# Antibody Fv mutants against a Theileria orientalis proteasome regulatory protein

A single tyrosine stands among the charged and aliphatic side chains of the mostly helical site considered here. It belongs to a proteasome regulatory protein from Theileria orientalis, whose sequence below may represent one domain. All structures and binding effects described are computed, and none is measured.

Target: MAEILELDKKRKNIELEMEALIDYLHSDECKNVGLKGALVDNEEFPRDDIDIYAVRKARGRVTCLKNDYDKLTEEIERKLHELHSEYRKNNAV

Starting Fv: VH: QVQLVESGGGLVKPGGSLRLSCAASGFTLSFYATNWVRQAPGKGLEWVGRIKYIAGGYTTDHAAPVKGRFAISRDDSENTLYLQMNSLKTEDTAVYYCTTGLDTRAFGLFNGGQVWGQGTMVTVSS VL: DIQMTQSPSSLSASVGDRVTITCRAGQSIKWYLNWYQQKPGKAPKLLIYAAAYLSSGVPSRFSGSGSGTDFTLTISSLQREDFATYYCQQNYGLSSFGGGTKVEIK

Modelled complex:
């Protein structure tokens, strides 16, 4: 159980970082570009009203965090299954 | 297969009580906040309440129309969520759904983590 | 308690039409808005989370936009399977749903 609680704490920290990155991407500074908004203007030139490098970096970080979160979720489910199996075995005594 | 199944619905007179159950299978409920949502016949969805899991101290919150009359609990060892409904009124007549993932804003939903039951009907009538 | 006002309450449309549904929050909810599809006799299905992002397996003809108080769900080319009722839901505070929009075949 203590190990599973530590994994969940890591997931909660990932959620906090993701929310902060999405807040940034939806701020006035980023012109609400979000995860999916265009990085080019109507003439297909790179936008000059936002920091495209910072936006790409934030979007990339969100993708990494999503993958990490999914792996932690799988690990938590696997460990919960193992814990319930061991608990049932020990209580049969 | 990941599933939530509600049970315990039925016909009850005004002023009566009823206890709904929501059993999870194919996944472990222990690390999810869970919610009750209801829908009166021909009407929209209405949030009823939520119970957090251990990271949120198992705290509960309820919609104003049901506060003080309904109580949400969970039994993680039985992988089950409960809704105790007291002092029932005719306006509580609805299909009651349990669901996970309603509170997760961004990341938990990427993993397809929102699960809904098919609902159980509660009819409050004389 | 954050009130969600959804419009229209119903609309009629044909296959291939562009459909737009709006949702207004009584206070800023940032990007904390979900969209759901519900067919008769079935539980709601998540379409859009965080205002703009498609849930897994949702067709690209669905899109969401907006932030703050004003939000839009768009179906770019309506399909036969899209005739349903649609709900917005905020999870900025304690959850609440819009009144729903029934999309009917014309």

Antibody residues carry the prefix H: (heavy) or L: (light) and are numbered sequentially along each chain; unprefixed residues belong to the target. Each mutant is made from, and compared with, the baseline, the best design up to that point.

## H:T28Y and L:K30R

In CDR-H1, H:Thr28 rests against Leu80 and makes a backbone hydrogen bond to Glu77. In CDR-L1, L:Lys30 forms a salt bridge with Asp23. Carrying H:T28Y and L:K30R, the binder is predicted to attach more firmly, and this mutant becomes the baseline.

H:Tyr28 retains both threonine contacts, extends to His81 and His84, and hydrogen-bonds to His81. L:Arg30 preserves the salt bridge, while H:Tyr32 loses its hydrogen bond to Glu77. The ring's wider coverage of the helix is a plausible source of the gain, although neither mutation is tested alone.

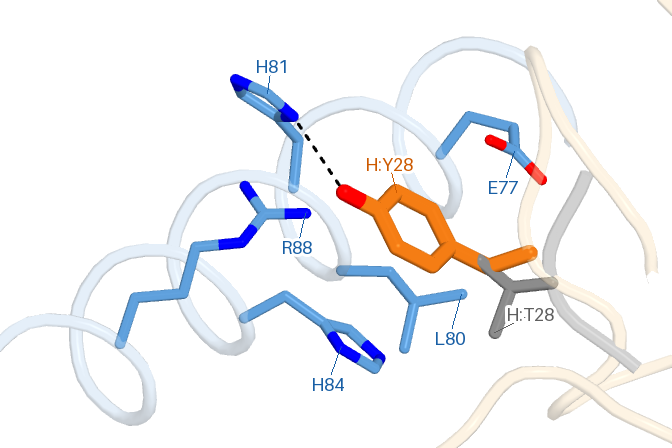
H:T28Y beside Glu77, Leu80, His81 and His84, with the old side chain gray, the new one orange and target residues blue. Throughout, dashed lines are the polar contacts of just the one model drawn; some don't hold up in repeat predictions, and the text doesn't count them.

## H:Y28T and H:F107Y

H:Tyr28, which spans Leu80 and both nearby histidines, reverts to threonine. In CDR-H3, H:Phe107, now against Glu15, Met18 and Tyr69, gains a hydroxyl. In the model, the pair appears to impair binding severely.

H:Thr28 only grazes Glu77 and His84, and H:Tyr107 retains just Tyr69. H:Phe31 also leaves Met1, and H:Tyr53 loses a hydrogen bond to Lys12. Both loops cover less surface, so either mutation could be responsible.

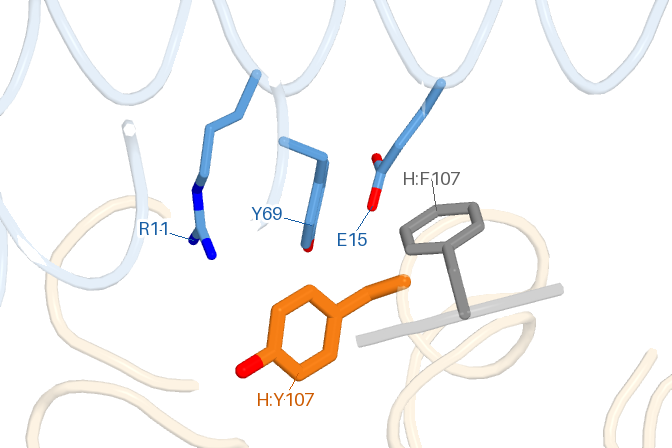
H:F107Y with Arg11, Glu15 and Tyr69, the old binder overlaid on the new pose.

## H:F107L and H:F110R

Two CDR-H3 phenylalanines change: H:Phe107, which meets Glu15, Met18 and Tyr69, and H:Phe110, which has no stable partner. The predicted affinity for H:F107L with H:F110R is heavily compromised.

The Fv adopts a different pose. H:Leu107 makes no lasting contact, and H:Arg110 engages Glu77 through a salt bridge and a backbone hydrogen bond. The new ion pair apparently cannot compensate for the lost packing around Met18.

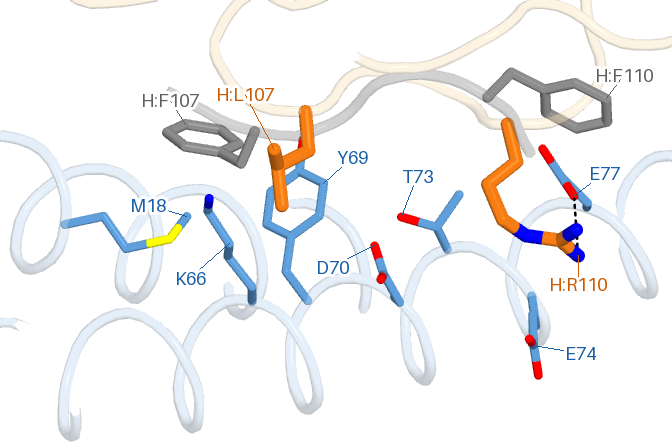
H:F107L and H:F110R with Met18, Tyr69 and Glu77 among the residues drawn.

## H:F27E, H:Y32R and H:Y53M

In CDR-H1, H:Phe27 brushes Glu77, and H:Tyr32 brushes Thr73 and Glu77. In CDR-H2, H:Tyr53 lies against Asp8 and hydrogen-bonds to Asp8 and Lys12. In simulations of the complex, this triple mutant binds far less favorably than the baseline.

Neither new charged residue finds a partner, H:Met53 scarcely reaches Asp8, and H:Phe107 leaves Met18. Methionine cannot replace the tyrosine's hydrogen bonds, and removing two CDR-H1 rings may also disturb that loop.

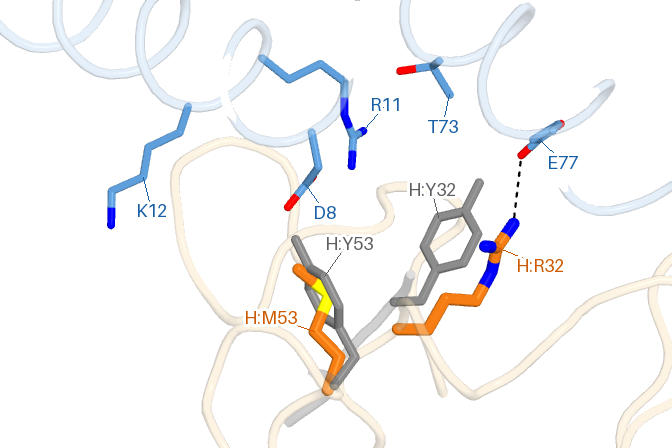
H:Y53M and H:Y32R with Asp8, Lys12, Thr73 and Glu77.

## H:F107Y and L:R30F

Tyrosine again replaces H:Phe107 at the Glu15, Met18 and Tyr69 patch, while phenylalanine replaces L:Arg30, the partner of Asp23. With these mutations, the binder is expected to attach much less firmly.

In a different pose, H:Tyr107 only skims Glu15. L:Phe30 lies along Glu19, Ile22 and Asp23 but cannot form a salt bridge. Both H:Tyr107 mutants lose Met18, suggesting that the hydroxyl suits this patch poorly, though each carries another mutation.

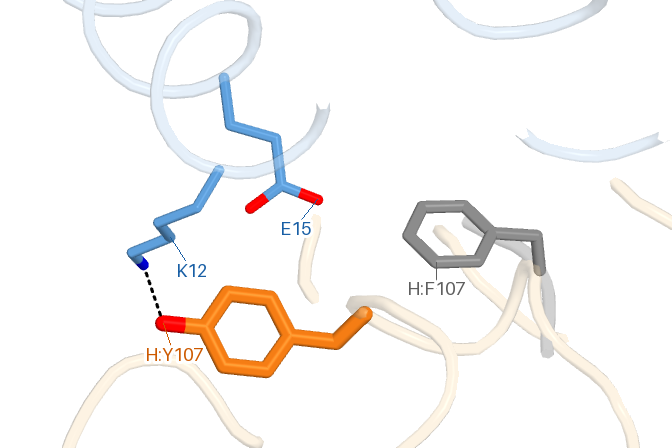
H:F107Y with Lys12 and Glu15, the old binder overlaid on the new pose.

## H:F107D, L:R30H and L:Y53R

These mutations replace the H:Phe107 ring near Met18, the L:Arg30 charge at Asp23, and L:Tyr53 of CDR-L2, which contacts Leu35, Lys36 and Lys66. Together they appear to impair modelled binding.

The pose again differs, and H:Asp107 has no persistent contact. L:His30 touches Glu19 and Ile22 and hydrogen-bonds to Asp23, while L:Arg53 trades the tyrosine's packing for a salt bridge with Asp70. A carboxylate is probably ill suited to a partly nonpolar patch bordered by Glu15.

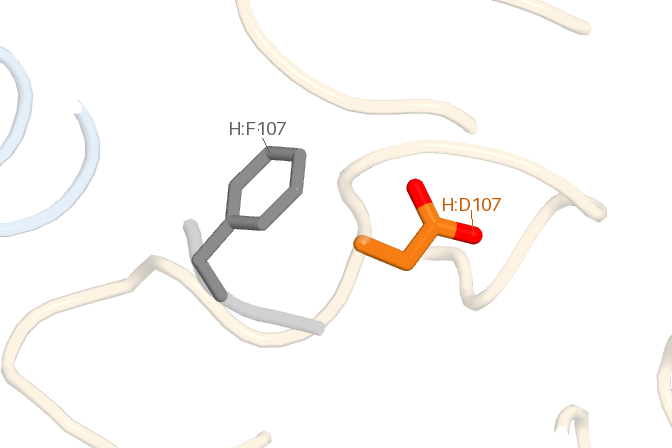
H:F107D, with the old binder overlaid on the new pose and no target residue near enough to draw.

## H:F27E, H:S30R and L:Y53F

H:Phe27 lies at the fringe of Glu77, H:Ser30 of the same loop touches Leu80, and L:Tyr53 covers Leu35, Lys36 and Lys66. Computed affinity for this combination is sharply compromised.

The pose shifts, leaving H:Glu27 with only glancing contacts and H:Arg30 against Met1. H:Tyr28 gains Leu83 but loses His81, H:Phe31 leaves Asp8, and L:Phe53 loses Lys36. Displacement of CDR-H1 may matter most, perhaps because of the longer side chain at H:30 or an acid placed near Glu77.

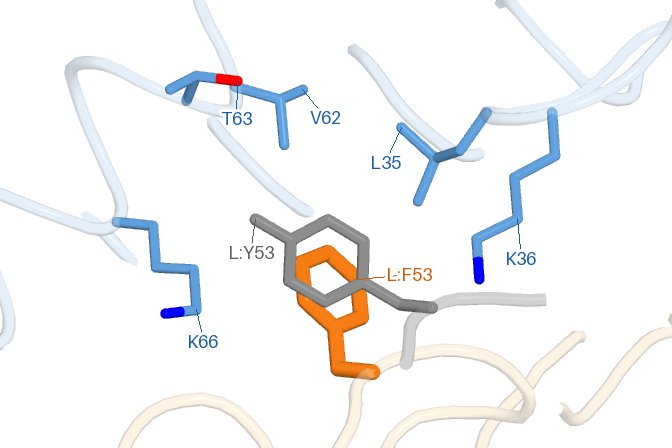
L:Y53F with Leu35, Lys36, Val62 and Lys66.

## H:S30L, H:G108S and L:W31Y

H:Ser30 contacts Leu80, and H:Gly108 of CDR-H3 lightly touches Tyr69. In CDR-L1, L:Trp31 spans Glu19, Ile22 and His26 and hydrogen-bonds to Asp23. The simulated mutant binds much less favorably than the baseline.

H:Leu30 moves to Met1, which H:Phe31 loses, and L:Tyr53 leaves Lys66. L:Tyr31 keeps Ile22 and the Asp23 bond but gives up Glu19 and His26. H:Ser108 bonds to Glu15, H:Phe110 gains Ile22 and Leu35, and H:Asn111 gains Tyr69. These additions seemingly do not repay the reduced aromatic coverage, although the contacts hardly explain so large a drop.

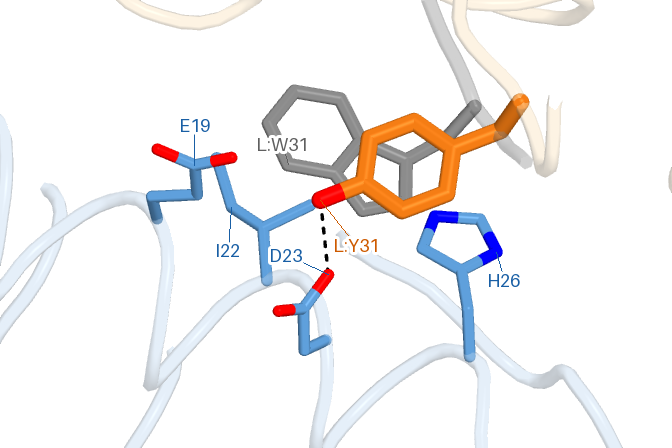
L:W31Y with Glu19, Ile22, Asp23 and His26.

## H:Y28F and L:W31Y

H:Tyr28, hydrogen-bonded to Glu77 and His81, loses its hydroxyl. L:Trp31, bonded to Asp23 and lying across Glu19, Ile22 and His26, becomes tyrosine. Carrying both mutations, the binder is predicted to hold the target less firmly.

H:Phe28 still covers Leu80, His81 and His84, but its hydrogen bonds are gone. L:Tyr31 retains only Ile22 and His26, and L:Tyr53 leaves Lys66. Ring packing largely survives, so the polar contacts probably contribute.

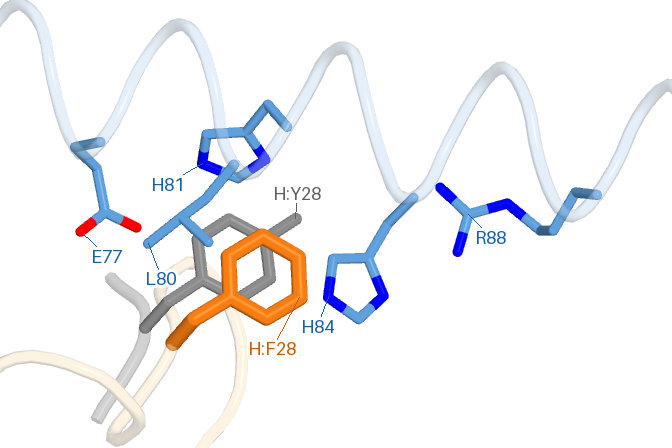
H:Y28F with Glu77, Leu80, His81 and His84.

## H:I54W and L:A50I

H:Ile54 of CDR-H2 touches Leu5, whereas L:Ala50 of CDR-L2 has no steady contact. Enlarging both appears, by computation, to impair binding greatly.

H:Trp54 still meets Leu5, L:Ile50 reaches Leu35, and H:Tyr32 regains its bond to Glu77. Only the contact between H:Phe31 and Met1 disappears. These changes do not account for the result, though crowding is possible.

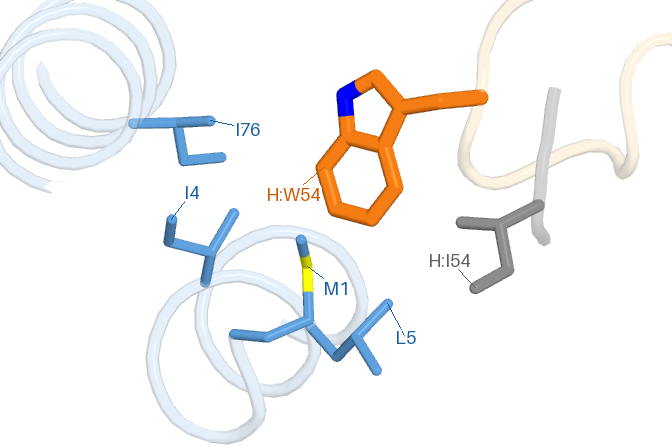
H:I54W with Met1, Ile4, Leu5 and Ile76.

## H:F107W, L:Y49N and L:Y53W

H:Phe107 contacts Glu15, Met18 and Tyr69. The framework residue L:Tyr49 grazes Lys66, and L:Tyr53 covers Leu35, Lys36 and Lys66. Predicted affinity for this triple mutant is improved, and all three mutations enter the baseline.

H:Trp107 keeps only Met18, and L:Asn49 has no stable contact. L:Trp53 holds Leu35 and Lys66 and exchanges Lys36 for Val62. The indole may fit this nonpolar surface better, possibly with room freed by L:Y49N, but no mutant separates these effects.

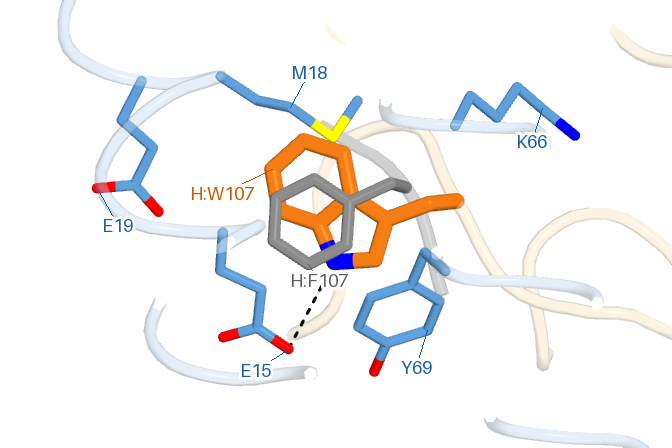
H:F107W with Glu15, Met18, Glu19, Lys66 and Tyr69.

## H:A106W, L:W31E and L:Y32N

H:Ala106 of CDR-H3 has no regular partner. In CDR-L1, L:Trp31 covers the helix from Glu19 to His26, and L:Tyr32 hydrogen-bonds to Glu19. In simulations, the mutant binds far less favorably than the new baseline.

H:Trp106 merely brushes Lys66, and L:Asn32 loses contact. L:Glu31 bonds to His26 and touches Leu35, abandoning Glu19, Ile22 and Asp23. The pose shifts, and H:Tyr28 loses its Glu77 hydrogen bond and its hold on His81. An acid is probably a poor substitute for an indole on this acidic stretch.

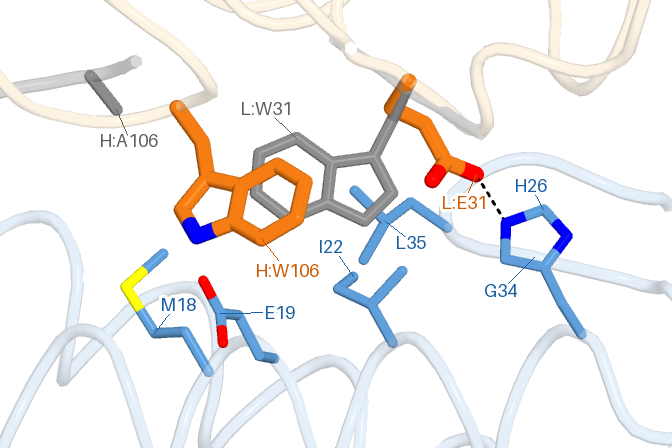
L:W31E and H:A106W with Met18, Glu19, Ile22, His26 and Leu35, the old binder overlaid on the new pose.

## L:W31Y and L:W53N

Two light-chain tryptophans are replaced: L:Trp31, at Glu19, Ile22, Asp23 and His26, and L:Trp53, at Leu35, Val62 and Lys66. The binder is then expected to attach far less firmly.

L:Tyr31 retains only Ile22, and L:Asn53 disengages. In the shifted pose, L:Tyr32 lies against Glu19 and L:Ser67 bonds to His26, but H:Tyr28 loses Leu80 and its hydrogen bonds. The indoles may therefore help position the whole Fv, including the heavy chain.

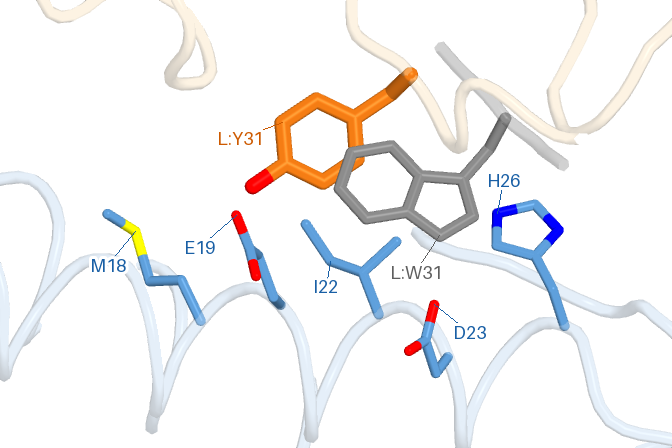
L:W31Y with Met18, Glu19, Ile22, Asp23 and His26.

## H:Y28R, H:S30Y and H:Y53R

H:Tyr28 spans Glu77, Leu80, His81 and His84, H:Ser30 touches Leu80, and H:Tyr53 hydrogen-bonds to Asp8. These mutations appear to weaken predicted binding drastically.

The pose shifts, and H:Arg28 keeps only Leu80 and His84. H:Tyr30, like arginine and leucine before it, moves to Met1. H:Arg53 forms salt bridges with Asp8 and Glu15 but approaches Arg11. H:Thr104 gains Glu15, while H:Phe31 loses Met1 and H:Ile54 loses Leu5. Charge repulsion and poorer CDR-H1 contacts plausibly outweigh the new ion pairs.

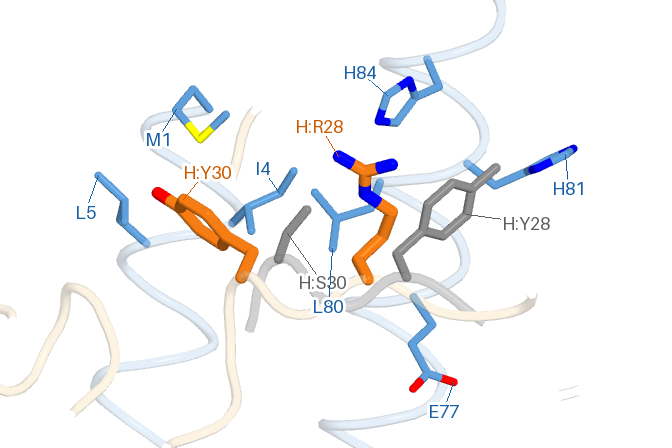
H:Y28R and H:S30Y with Met1, Glu77, Leu80, His81 and His84 among the residues drawn.

## H:G56D and H:F110L

Neither H:Gly56 in CDR-H2 nor H:Phe110 in CDR-H3 has a steady target contact. Computed affinity for H:G56D with H:F110L is improved, and both mutations are retained.

H:Asp56 forms a salt bridge with Lys12, and H:Leu110 settles against Glu15 and Met18. As the pose shifts, H:Tyr32 gains Thr73, H:Thr104 touches Lys12 and bonds to Glu15, and H:Ile54 leaves Leu5. Two unengaged positions acquire complementary partners, and either or both may underlie the gain.

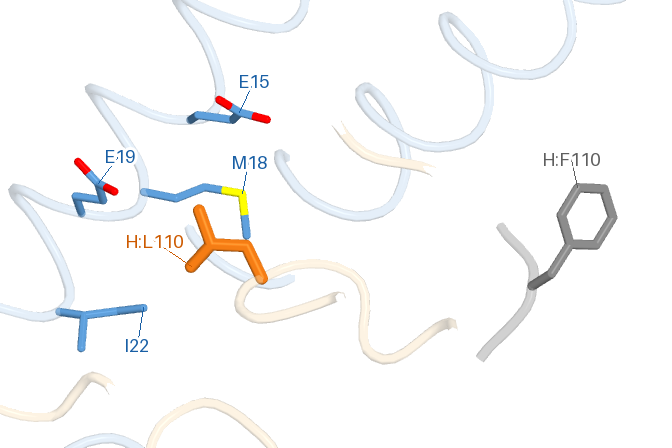
H:F110L with Glu15, Met18, Glu19 and Ile22, the old binder overlaid on the new pose.

## Final design and target preferences

The best design combines H:T28Y, H:G56D, H:F107W, H:F110L, L:K30R, L:Y49N and L:Y53W. It is predicted to bind far better than the starting Fv, and its interface is modelled with confidence.

Final Fv: VH: QVQLVESGGGLVKPGGSLRLSCAASGFYLSFYATNWVRQAPGKGLEWVGRIKYIADGYTTDHAAPVKGRFAISRDDSENTLYLQMNSLKTEDTAVYYCTTGLDTRAWGLLNGGQVWGQGTMVTVSS VL: DIQMTQSPSSLSASVGDRVTITCRAGQSIRWYLNWYQQKPGKAPKLLINAAAWLSSGVPSRFSGSGSGTDFTLTISSLQREDFATYYCQQNYGLSSFGGGTKVEIK

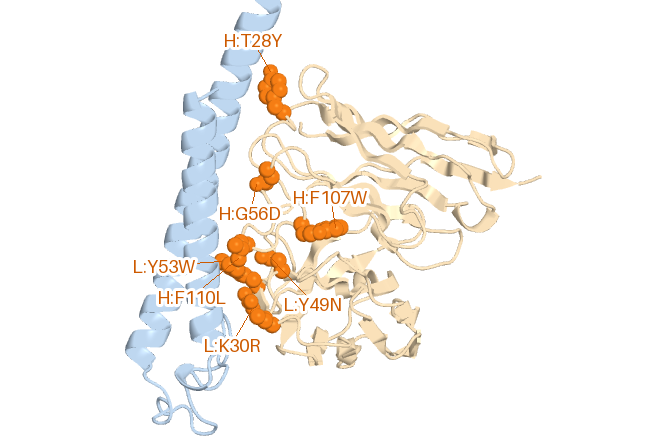
The final complex, with the target pale blue, the binder pale orange and side chains that differ from the start as orange spheres.

The predictions favor aromatic residues spread across the site. Tyrosine at H:28 covers Leu80, His81 and His84 while hydrogen-bonding, and H:Phe31, never mutated, covers Met1, Ile4, Leu5, Ile76 and Leu80. Tryptophan suits L:31, along Ile22 and His26, and L:53, against Met18, Leu35, Val62 and Lys66. Leucine at H:110 adds packing at Met18. Phenylalanine or tryptophan is preferred at H:107, although H:Trp107 is not among the final contacts and may act indirectly.

The favored polar pairings are H:Asp56 with Lys12, H:Arg105 with Glu15 and Glu19, and L:Arg30 with Asp23. Hydrogen bonds run from H:Tyr53 to Asp8, H:Tyr32 to Glu77 and L:Tyr32 to Glu19.

The predictions disfavor mutants that enlarge H:Ser30, replace L:Trp31, put glutamate at H:27, or put tyrosine, leucine or aspartate at H:107, though all were tested in combination. They also argue against trading a well-seated ring for a salt bridge: the favored new charge goes where no existing contact is sacrificed.